# A minibinder against inorganic diphosphatase

The target was inorganic diphosphatase, an enzyme that hydrolyses pyrophosphate to phosphate.

Target sequence: MDTKEFLGKTVAVIVDRPMGSRHLQHGYIYPINYGYIPNTLAPDGQEVDAYILGIFEPLSYFEGDCIAIIHRINDVDDKLIVVPQGKNYSDEQILALTEFQEQFFVSVVLRP

The site combined a helical stretch (E92, Q93, A96, L97, E99 and Q103), the strand residue I29, and loop residues including P31, F56, Y89 and F100. An 85-residue minibinder faced it with β-strands and their connecting loops.

Starting binder: GINPELVKVGEKAQEELKEFNENAKVIIEETHSIFLFDGKVVMQIFITKDGVVVPDVSDEFLKLSEDAKKKLEKIYNKVVEVVNR

Predicted complex (target, then binder):
């Protein structure tokens, strides 16, 4: 599945790393909600992952608009950027808000 | 590793914010910091490897007194100063 097909669409995210949870291996705290899109397949054989921006409480589930994609240049997986309807973030904001995890990769932001 | 100057800023910020909320909490991580009143996020600050410092504020922040907002803005500015050296 080409992740660019999600751009501009409303998607459902199952949150398996809620805001405030700690990453088991690296020890950092998730400053935002992170999860996956059910019934999708990324190149790594898992569901497509998503960051949720603009929500300031832990979630288990979210429906929002996919406004951008984090493309990791030397990795096989893209990550969706999902936000509440009408909310906007610049590329600079997206990169800063995801740095806690994206710092370990070389990433660019893709738009429609 | 976490920048020790940012840890000091966070500790001082937490004490100063108690003027506005006895349960103010500041969490400093390598790439971000989290500011909470009564366990609710009022502000987050995100830092890139290139030294870009980006705030994001919640609806709880928008409800704060003007003095509390100004204090949080001063703390943000201090974080920018430390990151930019």

All structures were computed, and every effect described here reflects a prediction of interface quality rather than a measurement. Each candidate carried substitutions in the binder and was compared with the baseline, the best design up to that point.

## Strand 4 and the region around strand 2

The first candidate, D56G+V57A, altered strand 4, where binder D56 lay against target F56 and hydrogen-bonded to target Y89, while V57 only grazed F56. Predicted affinity was far lower. No reliable binding arrangement emerged, plausibly because glycine removed the hydrogen-bonding side chain and loosened the strand.

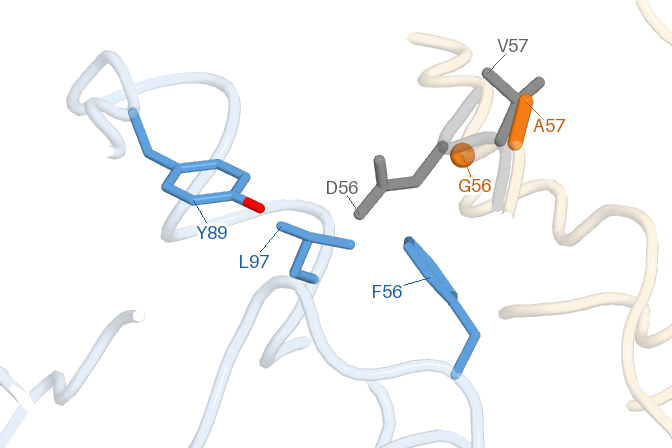
D56G+V57A near target F56, Y89 and L97, with old side chains gray, new ones orange and target residues blue. Here and below, any dashes link polar atoms that lie close in one sampled model; the description keeps to bonds found in a majority of the models.

In E29S+H32R, the outgoing glutamate rested on target I29, and the histidine hydrogen-bonded to that residue's backbone and touched target P31. The modelled interface deteriorated sharply. The binder could not be placed with confidence; a long, charged arginine may have suited this nonpolar patch poorly.

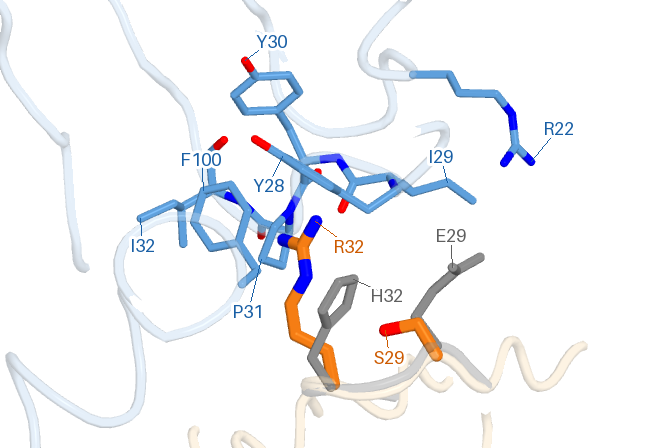
H32R+E29S laid onto the earlier pose, near target I29, P31 and F100.

E30S+N77E replaced a loop residue that brushed target Q103 and a helix residue with no lasting target contact. The modelled interaction got stronger, and this became the baseline. Binder S30 still only brushed Q103 and E77 stayed clear of the target, so the contacts did not explain the gain.

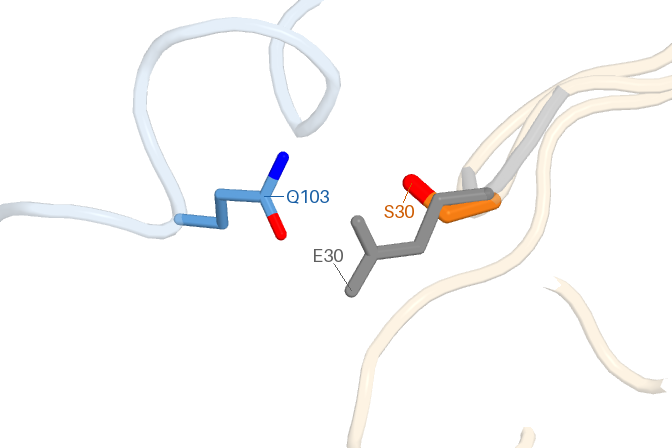
E30S beside target Q103.

Next came S30A+I34R, changing that serine and an isoleucine in light contact with target I29 and P31. Predicted affinity fell. Neither new residue held a contact, and although binder D56 gained a salt bridge to target K87, T31 lost its packing on target E99 and F100, and H32 its hydrogen bond. Weakening that side of the interface probably outweighed the gain.

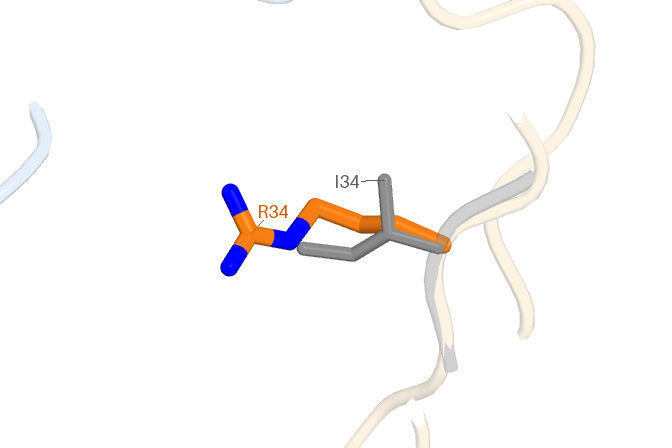
I34R, with the old binder laid onto the new pose and no target residue close enough to draw.

## Position 32 and the surrounding strands

H32F+K74E exchanged the histidine bonded to the backbone of target I29, together with a lysine away from the interface. The modelled interface improved, and both substitutions were carried forward. Binder F32 gave up the hydrogen bond but packed against target I29, P31 and F100, while E74 made no steady contact. A ring fitting this hydrophobic patch was the likelier cause, though it was not tested alone.

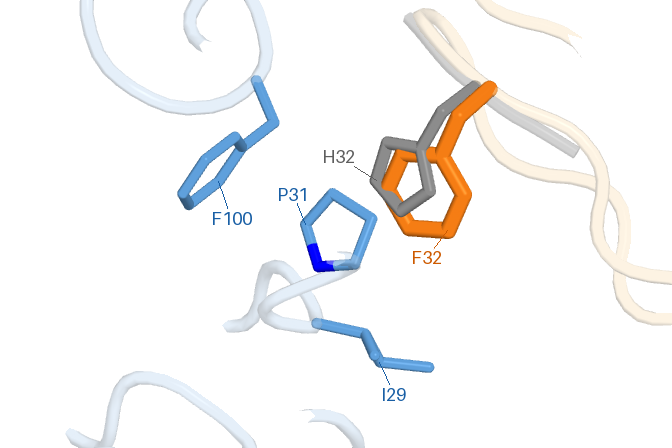
H32F among target I29, P31 and F100.

T31E+F46V+V53I involved a broad area. Binder T31 lay against target E99 and F100 and hydrogen-bonded to the F100 backbone; F46 covered target P31, A96 and L97; V53 met target Q93 and A96. The modelled interaction became much weaker, with no dependable pose. Glutamate may have been repelled by target E99, and valine could hardly fill the space of a phenyl ring.

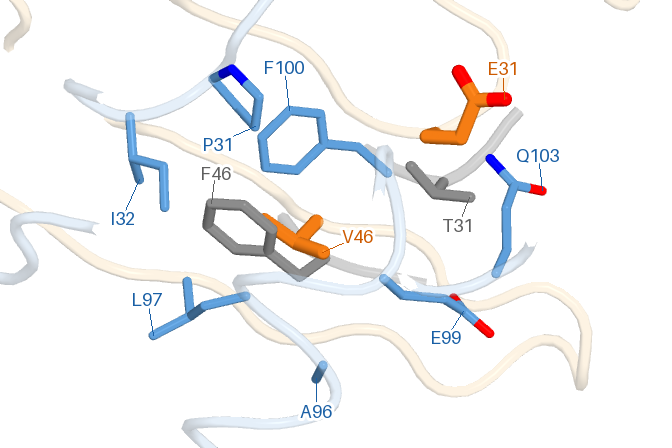
F46V+T31E near target P31, A96, L97, E99 and F100.

The same threonine changed in E29G+T31D+L62E, along with E29, now only skimming target I29, and L62, which had no steady contact. Predicted affinity dropped steeply. The model found no convincing placement, consistent with an acid being unwelcome beside target E99, although the glycine or the lost leucine could also have destabilised the binder.

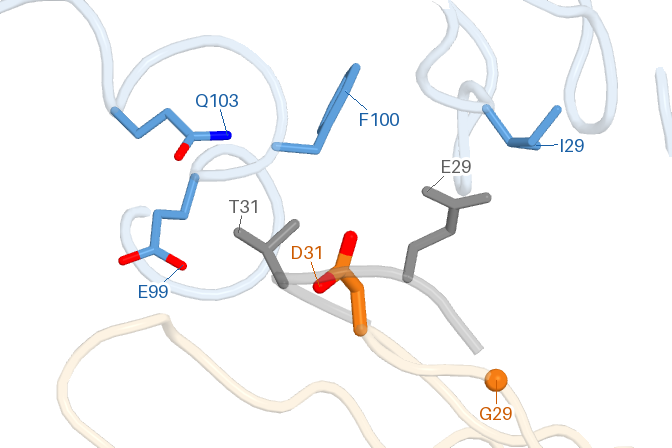
T31D+E29G near target I29, E99, F100 and Q103.

E29I+F32W+V41F replaced the marginal E29, the ring on target I29, P31 and F100, and a valine resting on target F56. This candidate had a far poorer modelled interface. Its position was uncertain, perhaps because the larger aromatic groups crowded surfaces that already fitted closely.

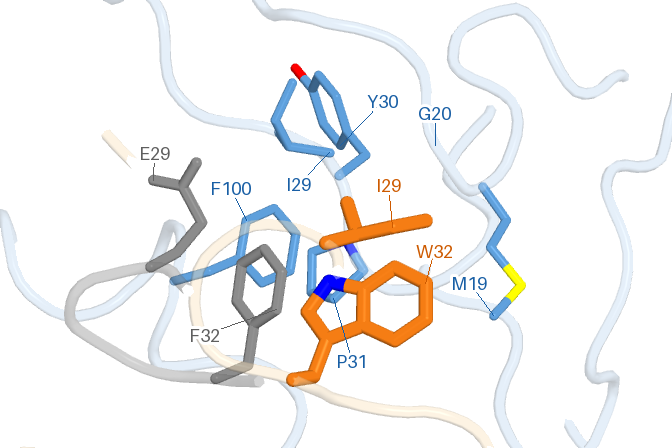
F32W+E29I near target I29, P31 and F100.

F32Y+V53I added a hydroxyl to that ring and enlarged the valine contacting target Q93 and A96. Predicted affinity was essentially unchanged, and the baseline was retained. Binder Y32 kept its packing on target P31 and F100 and hydrogen-bonded to the I29 backbone; I53 lost contact, while V54 reached target Q93. Tyrosine appeared to be a workable alternative to phenylalanine.

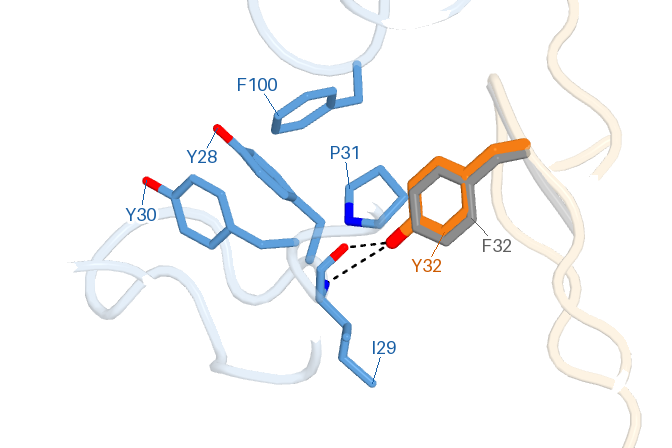
F32Y beside target I29, P31 and F100.

F32P+Q44S removed the ring as well as a glutamine that hydrogen-bonded to the backbone of target P31 and lay against target F56. A large decline in predicted affinity followed. The binder shifted, its proline touching only target P31 and its serine hardly reaching F56. Proline fits strands poorly, and serine was probably too short to preserve the hydrogen bond.

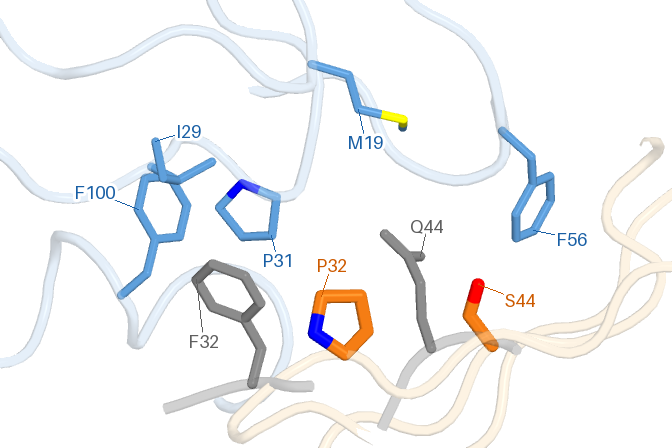
F32P+Q44S near target I29, P31, F56 and F100.

In I27A+T48I, the original isoleucine made glancing contact with target I29 and the threonine sat on target A96. The modelled interaction weakened greatly. Binder A27 lost contact and I48 reached target L95 as well as A96, while I34 and V53 lost their packing. The contacts offered no clear explanation, though shrinking I27 may have disturbed the binder's own fold.

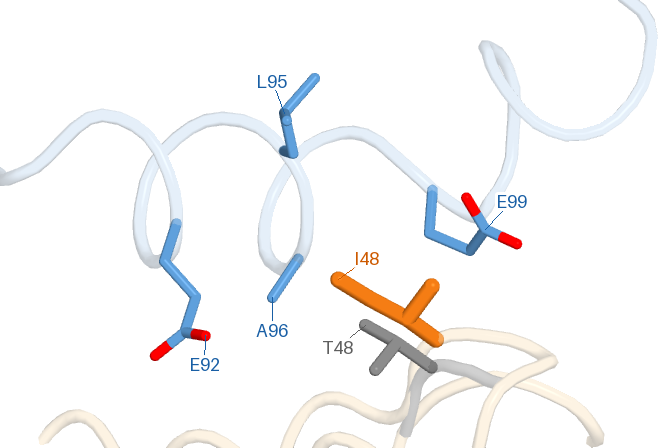
T48I beside target E92, L95, A96 and E99.

V57L+S58R changed neighbours at target F56, which the valine approached loosely and the serine touched directly. Predicted affinity was much lower. No trustworthy pose remained, suggesting limited room for longer side chains there.

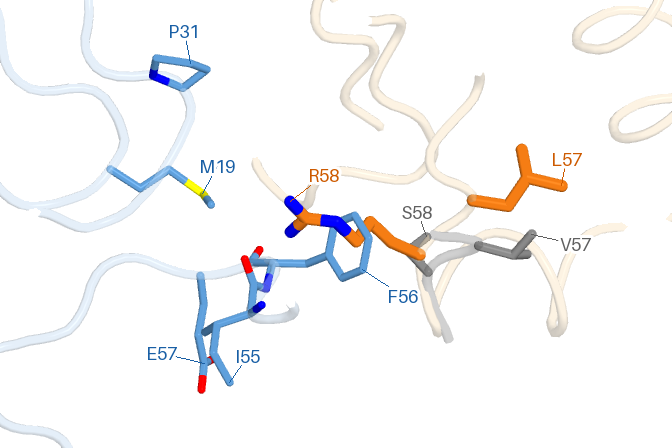
V57L+S58R laid onto the earlier pose, near target P31, I55, F56 and E57.

I27V+T31S+F32M trimmed the isoleucine near target I29 and the threonine on target E99 and F100, and replaced the adjacent ring with a flexible chain. The modelled interface deteriorated severely. In a shifted pose, binder V27 and S31 held no contacts, M32 touched only target P31, and Q44 lost its hydrogen bond. Leaving target F100 uncovered by these residues probably contributed.

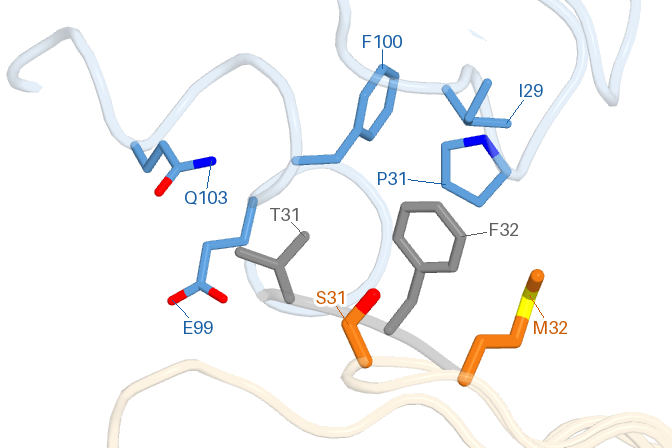
F32M+T31S near target I29, P31, E99 and F100.

## Strand 3 and the patch around target P31

Q44E+F46V altered the hydrogen-bond partner of target P31 and the ring spanning target P31, A96 and L97. The modelled interaction was far weaker. The binder adopted a different pose, with E44 touching target F56, bonding to Y89 and forming a salt bridge with K87, while V46 met target Q93. A charged glutamate cannot donate a hydrogen bond to a backbone carbonyl, and the new pairings apparently did not compensate for the lost central contacts.

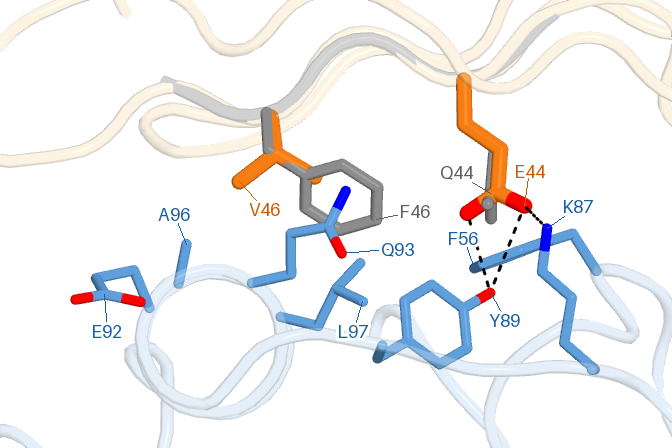
Q44E+F46V near target F56, K87, Y89 and Q93, with the old binder laid onto the new pose.

E29I+F46I placed isoleucine at the loop position bordering target I29 and in place of the same central ring. Predicted affinity declined heavily. The pose moved: binder I29 touched target P31, I46 met target Q93 and L97, and F32 left target I29 and F100. Hydrophobicity alone seemed insufficient at position 46 without the ring's reach.

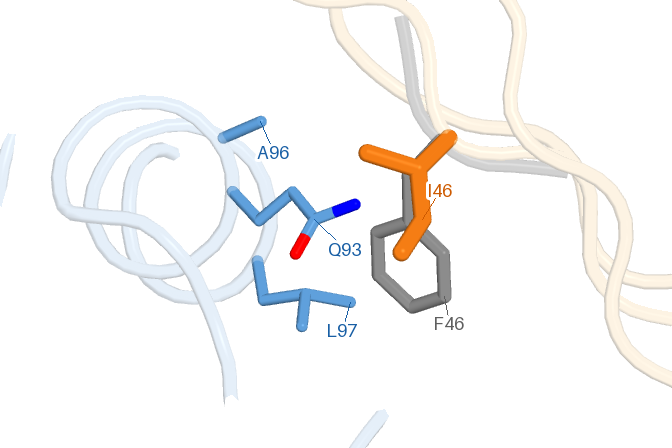
F46I near target Q93, A96 and L97, with the old binder laid onto the new pose.

E29I+F32M paired that loop substitution with replacement of the ring on target I29, P31 and F100. The result was a much weaker modelled interaction. Binder I29 packed against target I29, but M32 again reached only target P31, and T31 lost its packing on target E99. Methionine seemed a poor stand-in for a flat ring, though E29I may have shared the responsibility.

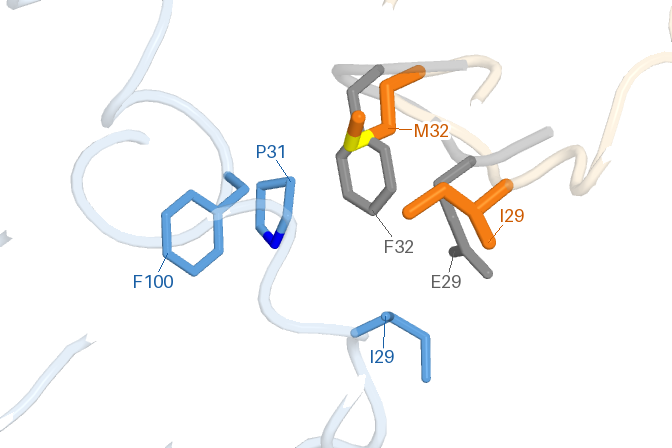
F32M+E29I near target I29, P31 and F100.

## The periphery and strands 3 and 4

N3D+K8E+S30E changed residues without steady target contacts at positions 3 and 8, and returned the serine grazing target Q103 to glutamate. Predicted affinity rose, making this the baseline. None of the new side chains held a contact. Elsewhere, binder T48 and the K49 backbone engaged target E99 and V52 met target E92, while I34 and V53 lost packing. The effect was presumably indirect and could not be assigned to one substitution.

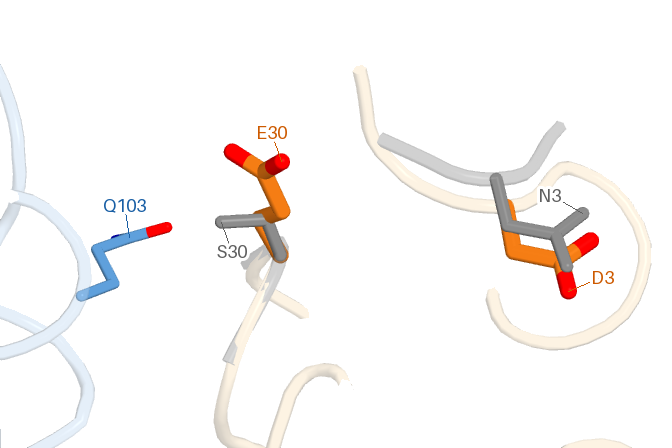
S30E+N3D, with target Q103.

F46Y+I47K+V54D affected the ring on target P31, A96 and L97, an isoleucine just touching target E99, and a valine on target Q93 and A96. The modelled interface got much worse. Binder Y46 kept target A96 and L97 but lost P31, K47 remained marginal, and D54 made no steady contact. Adding polar groups to a largely nonpolar face was the probable cost.

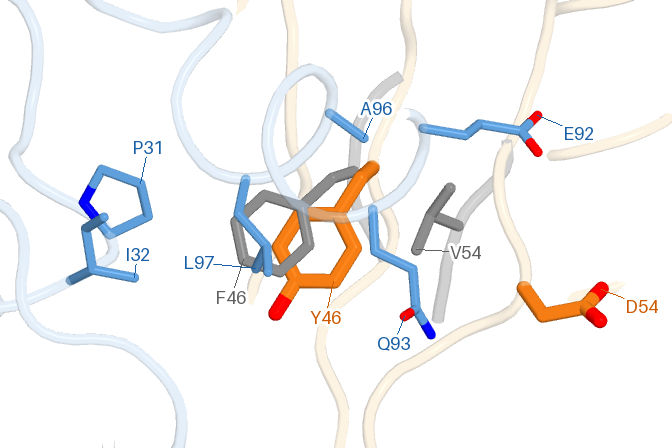
F46Y+V54D near target P31, Q93, A96 and L97.

D56N+S58F replaced the aspartate that contacted target F56 and Y89 and hydrogen-bonded to the latter, along with the serine against target F56. Predicted affinity was far below the baseline. The complex had no well-defined arrangement; asparagine may have accepted the hydrogen bond less well, or phenylalanine may have been too bulky.

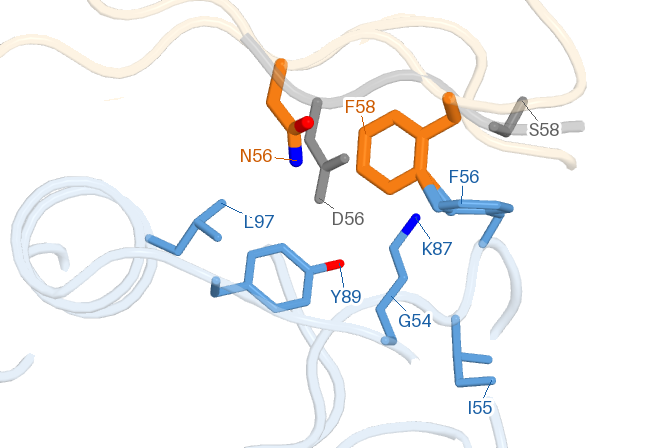
D56N+S58F near target F56, K87 and Y89.

## What the target wants from a binder

The best design carried N3D+K8E+H32F+K74E+N77E, with position 30 back at its original glutamate. Its modelled interface was confidently placed and far better than that of the start.

Final binder: GIDPELVEVGEKAQEELKEFNENAKVIIEETFSIFLFDGKVVMQIFITKDGVVVPDVSDEFLKLSEDAKKKLEEIYEKVVEVVNR

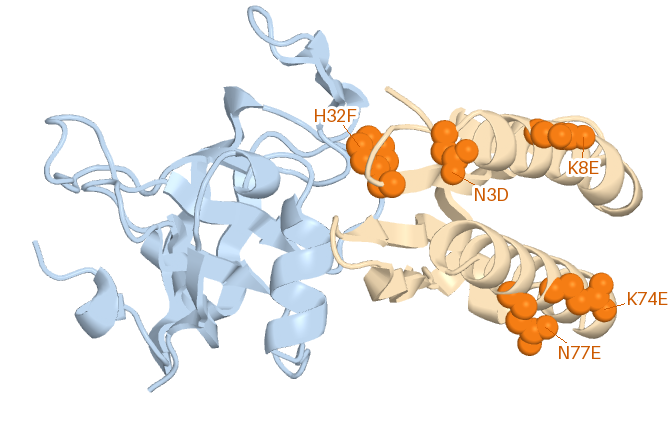
The final complex, with the target pale blue, the binder pale orange and side chains differing from the start as orange spheres.

The predictions favored a six-membered aromatic ring at binder position 32, phenylalanine or apparently tyrosine, over target I29, P31 and F100, and phenylalanine at 46 across target P31, A96 and L97. Beside these, they favored T31 against target E99 and F100, the Q44 amide bonded to the backbone of target P31, and D56 bonded to target Y89. Compact side chains completed the interface: binder V41 and S58 on target F56, and T48, V52 and V54 along the target helix, where the K49 backbone also bonded to E99.

Added acidic residues were accepted at binder positions 3, 8, 74 and 77, away from the target. The predictions disfavored candidates with acids at 31, 44 or 54, nonaromatic residues at 32 or 46, or extra bulk at 32, 41, 48 or 58. Because substitutions always came in groups, these preferences remained inferences about individual positions.